How does a small protein hold on to a surface that is part helix, part strand and part loop? Nonpolar side chains there need covering, while backbone groups and charges need partners to replace the water they lose. The target posing this problem is a helix-turn-helix transcriptional regulator from Brevundimonas, possibly just one domain of it. Nothing here was measured: structures and binding effects alike are computational predictions.

Target sequence: MYAKMITPTRHCQYGVFTWEHTVPTITPLQVKLARTAVGLGVRELAQEAGVAPSTIQRFESGRGDMQSRTLDKVQQALEESGVIFIPADASGGPGVRMKA

Starting minibinder: QRRYTMNFRIYLDENGNLELVLNDSGKHVWLSLTGPSLEEQLRQFAKVIAELVEESAEELFEKLAEAVEEVRRSRKEVAFNIGGITFEIRPKQ

Initially, the binder's third strand pairs with the target's backbone at Pro94, Val96 and Met98, while its first helix rests against target Lys32, Thr36 and Ala37. Each round mutates the current lead and is compared with it.

What do E51D and L52M do in the binder's first helix? The score hardly moves, and neither is kept. The shorter Asp51 still touches target Thr36, and Met52 adds target Leu33 to leucine's contact with Lys32. Binder Trp30, however, loses a hydrogen bond to target Pro94.

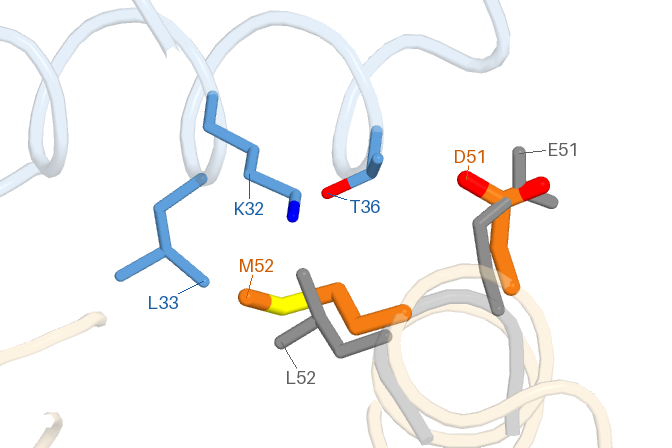
E51D and L52M beside target Lys32, Leu33 and Thr36, with old side chains gray, new ones orange and target residues blue. In every panel, a dashed line is a polar contact in that particular model; the text goes by what most predictions agree on, which may be fewer bonds.

What about V29A in the third strand, with V48T in the first helix? The pair is computed to be highly favorable and becomes the current lead. Valine touched target Leu29, Gln30, Leu33 and Pro94, whereas alanine touches only Leu29. Thr48 keeps valine's contact with target Ala37 and adds Thr36. Hydrogen bonds appear from binder Thr34 and Gln44 to the backbone of target Met98 and Ala37, respectively. Less bulk may let the strand settle better, though neither mutation can be credited alone.

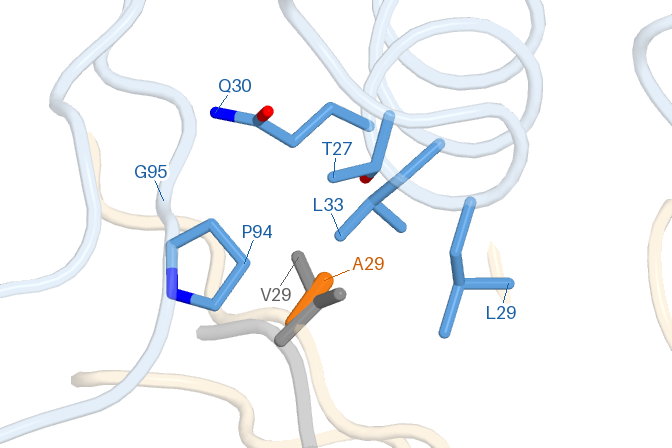
V29A among target Leu29, Gln30, Leu33 and Pro94.

Can the third strand take L31I? The variant is inferior by the score and is dropped. Leucine reaches target Leu33, Ala37, Val96 and Met98, but isoleucine retains only Leu33 and Val96, and binder Thr34 loses its backbone bond to Met98. Branching nearer the backbone probably suits this nonpolar patch less well.

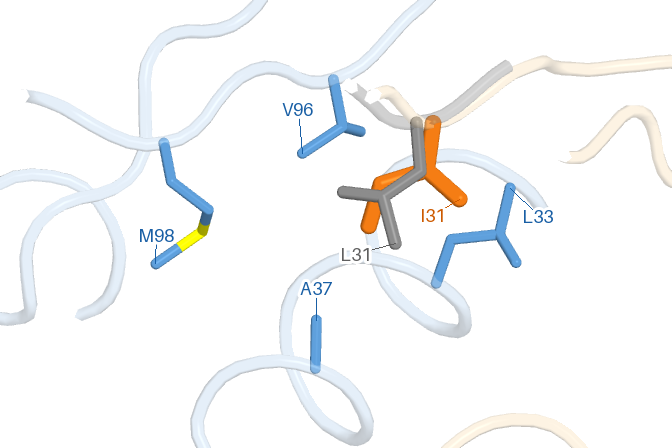
L31I against target Leu33, Ala37, Val96 and Met98.

How does D24T, in the second strand, fare with T48N? This combination is computed to be strongly unfavorable, with no reliable binding arrangement. Binder Asp24 lay against target Leu29, and Thr48 against target Thr36 and Ala37. Asparagine lacks the methyl group that valine and threonine offer, but the lost charge at position 24 could also matter.

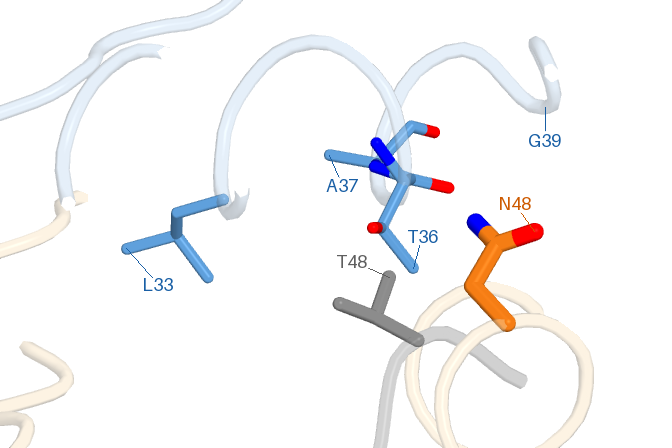
T48N, overlaid on the earlier design's pose, near target Thr36 and Ala37.

What happens with A29M? By the score it is far inferior, and the binder can no longer be placed with confidence. Alanine touched target Leu29. Since the design with valine also trailed, space here seems limited.

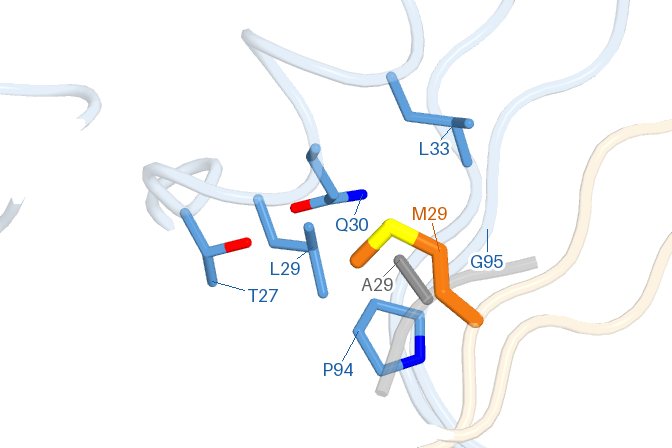
A29M near target Leu29, Gln30, Leu33 and Pro94.

Do T34P in the third strand and S74T in the second helix matter? Together they are computed to be roughly neutral, so the current lead stands. Binder Thr34 touched target Arg97 and hydrogen-bonded to Met98. Proline, which has no backbone NH, simply rests against Met98. Position 74 makes no lasting target contact either way.

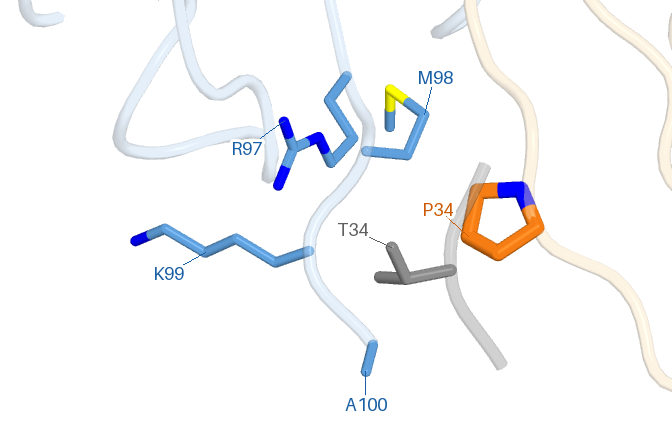
T34P alongside target Arg97, Met98, Lys99 and Ala100.

And E51M, in the first helix? It is superior by the score and is carried forward. Glutamate touched only target Thr36, while methionine also reaches Gly39 and Leu40 in the following loop. A long, uncharged side chain plausibly covers this surface better than an acid. Binder Asp24 also gains a salt bridge to target Lys32.

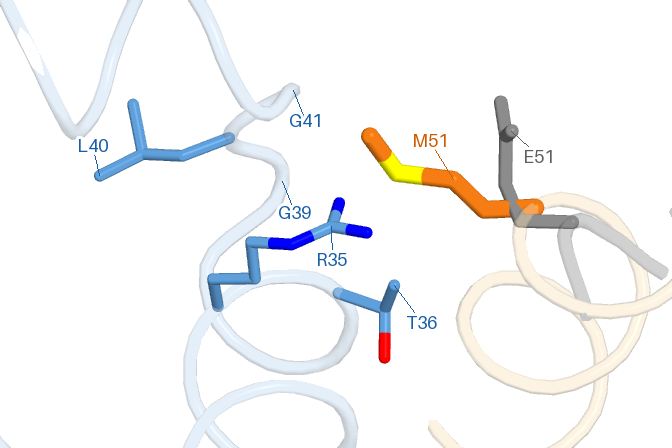
E51M beside target Thr36, Gly39 and Leu40.

What if L31I is combined with S32L? The result is computed to be very unfavorable, and no trustworthy complex emerges. Binder Ser32 paired with the backbone of target Val96 and Met98. L31I alone cost less, suggesting that leucine at position 32 adds to the damage.

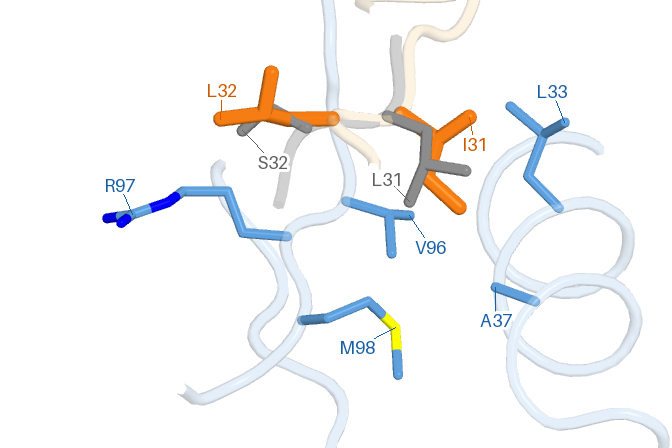
L31I and S32L near target Leu33, Ala37, Val96, Arg97 and Met98.

How does S32T do alone? It proves greatly inferior by the score, leaving the binder's position uncertain. Threonine adds just a methyl group, which may crowd the pairing with target Val96 and Met98, although serine's backbone contacts cannot establish that.

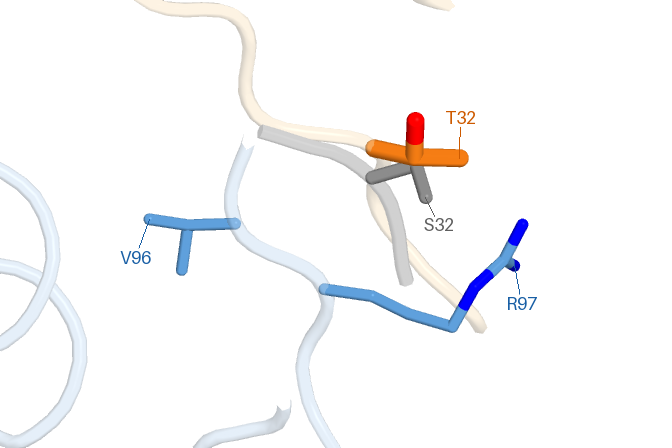
S32T next to target Val96 and Arg97.

What comes of L52I in the first helix and L64V in the second? The score is about level, and both are left behind. Ile52 touches target Lys32 and Thr36 as leucine did, and position 64 has no persistent target contact. Binder Asp24 loses its salt bridge without evident net cost.

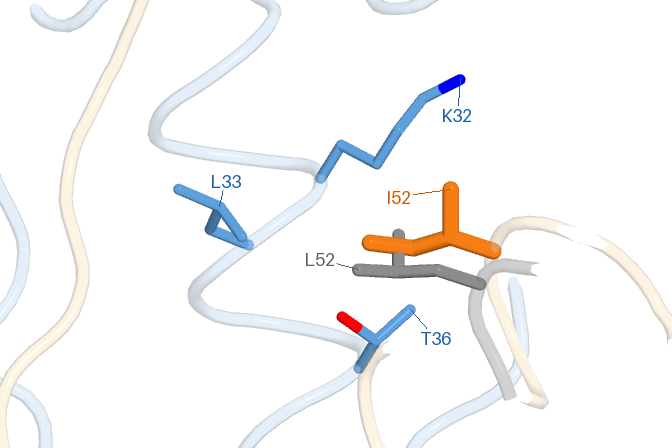
L52I against target Lys32, Leu33 and Thr36.

Will the third strand accept K27L with W30H? The change is computed to be sharply unfavorable, with no dependable placement. Binder Lys27 only grazed target Leu29, but Trp30 covered target Ile86, Pro94, Gly95 and Val96 and hydrogen-bonded to the Gly93 backbone. Histidine's smaller, more polar ring is the likelier cause, though it is not tested alone.

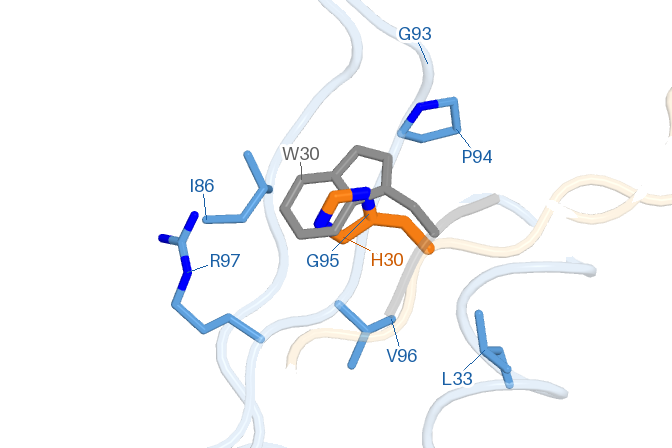
W30H, overlaid on the earlier design's pose, near target Ile86 and Gly93 through Arg97.

What does K27P do by itself? The score rates it far inferior, and the modelled complex becomes unreliable. Lysine's faint contact with target Leu29 does not explain this. Proline may instead distort the backbone leading into the pairing strand.

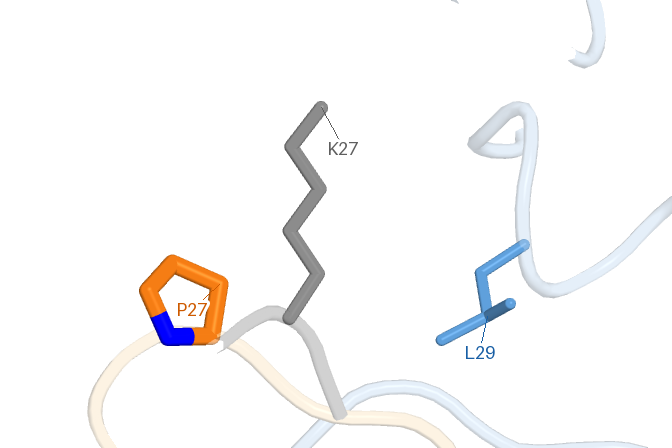
K27P, overlaid on the earlier design's pose, near target Leu29.

How about K27R with S32Q? These are computed to be unfavorable and are discarded. Binder Arg27 merely brushes target Pro28 and Leu29. Gln32 gains a hydrogen bond to target Arg97 and keeps serine's backbone bond to Val96, but loses the one to Met98. Binder Thr34 loses its bond to target Ala100, suggesting that the strand pairing frays.

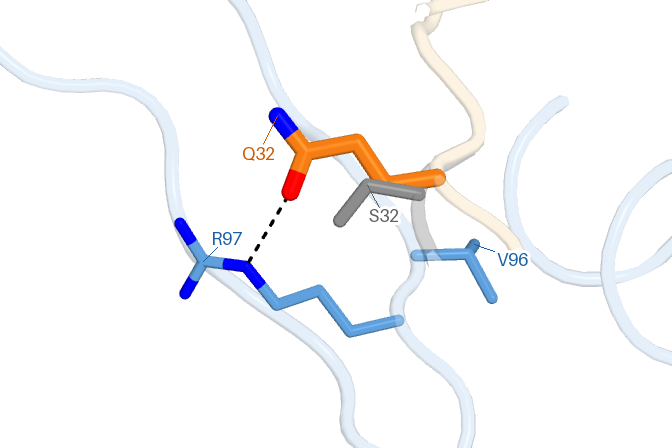
S32Q next to target Val96 and Arg97.

What follows from L22K in the second strand and L33K in the third? The variant is inferior by a wide margin in the score, with no credible docking. Binder Leu22 touched target Leu29, and binder Leu33 touched target Met98. Both mutations put a charge where nonpolar groups met, which could upset the interface or the binder's fold.

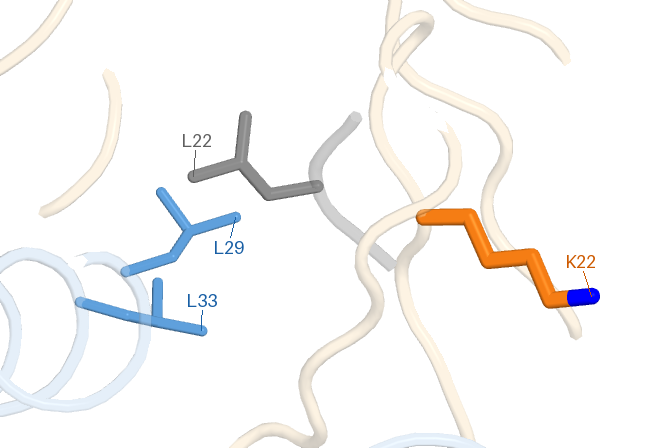
L22K, overlaid on the earlier design's pose, near target Leu29 and Leu33.

And if L33K comes with L31A? This too is computed to be heavily unfavorable, without a well-defined complex. Alanine probably cannot span target Leu33, Ala37, Val96 and Met98 as binder Leu31 did. Lysine again replaces a leucine that met Met98, so the effects cannot be separated.

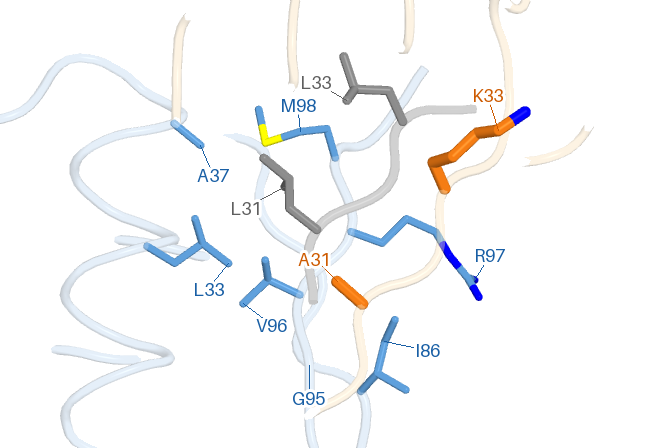
L31A and L33K near target Leu33, Ala37, Val96 and Met98.

Does Y4P, in a loop near the binder's N-terminus, make a difference? It is computed to be essentially neutral and is not retained. Neither tyrosine nor proline touches the target consistently.

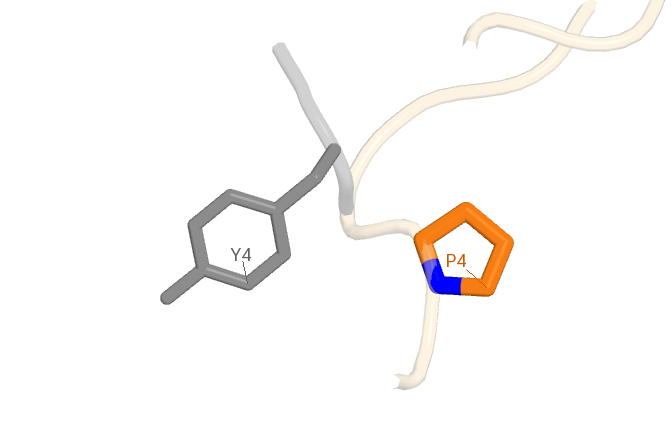
Close-up of Y4P, with no target residue near enough to draw.

What of M6Q, in the first strand? By the score it is inferior, and the current lead remains. Both side chains only skim target Lys32, yet binder Asp24 loses its salt bridge, and binder Leu31 and Thr34 lose contacts with target Met98. The polar glutamine may act indirectly, by disturbing the binder's own packing.

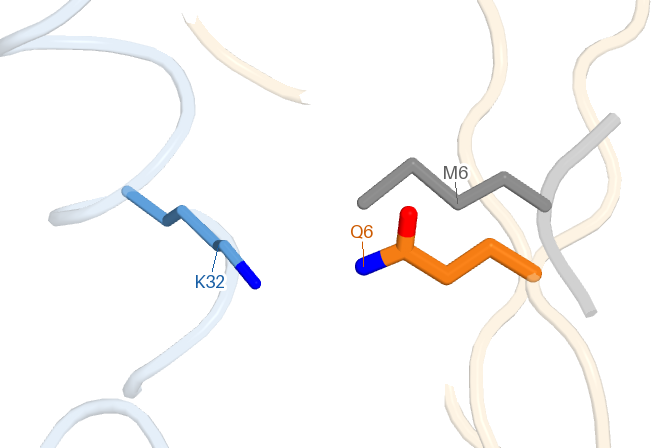
M6Q near target Lys32.

The best design overall carries V29A, V48T and E51M. It is far superior to the start by the score, and its interface is predicted with confidence.

Final sequence: QRRYTMNFRIYLDENGNLELVLNDSGKHAWLSLTGPSLEEQLRQFAKTIAMLVEESAEELFEKLAEAVEEVRRSRKEVAFNIGGITFEIRPKQ

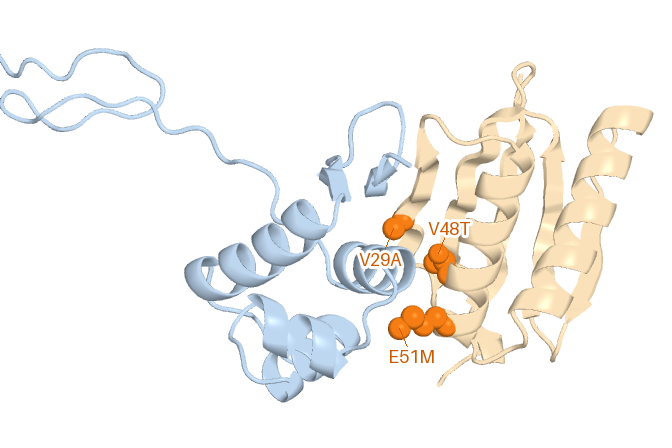
The final complex, with the target pale blue, the binder pale orange and side chains differing from the start as orange spheres.

For this target, the predictions favor a binder strand that pairs with the backbone from Pro94 to Ala100. On that strand they favor a small residue at 29, a broad aromatic at 30, leucine at 31 and serine at 32. Nonpolar side chains at binder positions 22 and 33 meet target Leu29 and Met98. Along the binder's helix, the preferred design places threonine at 48 against target Thr36 and Ala37, methionine at 51 toward target Gly39 and Leu40, and a nonpolar residue at 52 against target Lys32.

The predictions argue against methionine at binder position 29, isoleucine at 31, threonine at 32, proline at 27 and glutamine at 6. Less directly, since these came in pairs, they also discourage other larger residues at 32, smaller ones at 30 or 31, and lysine in place of the interface leucines.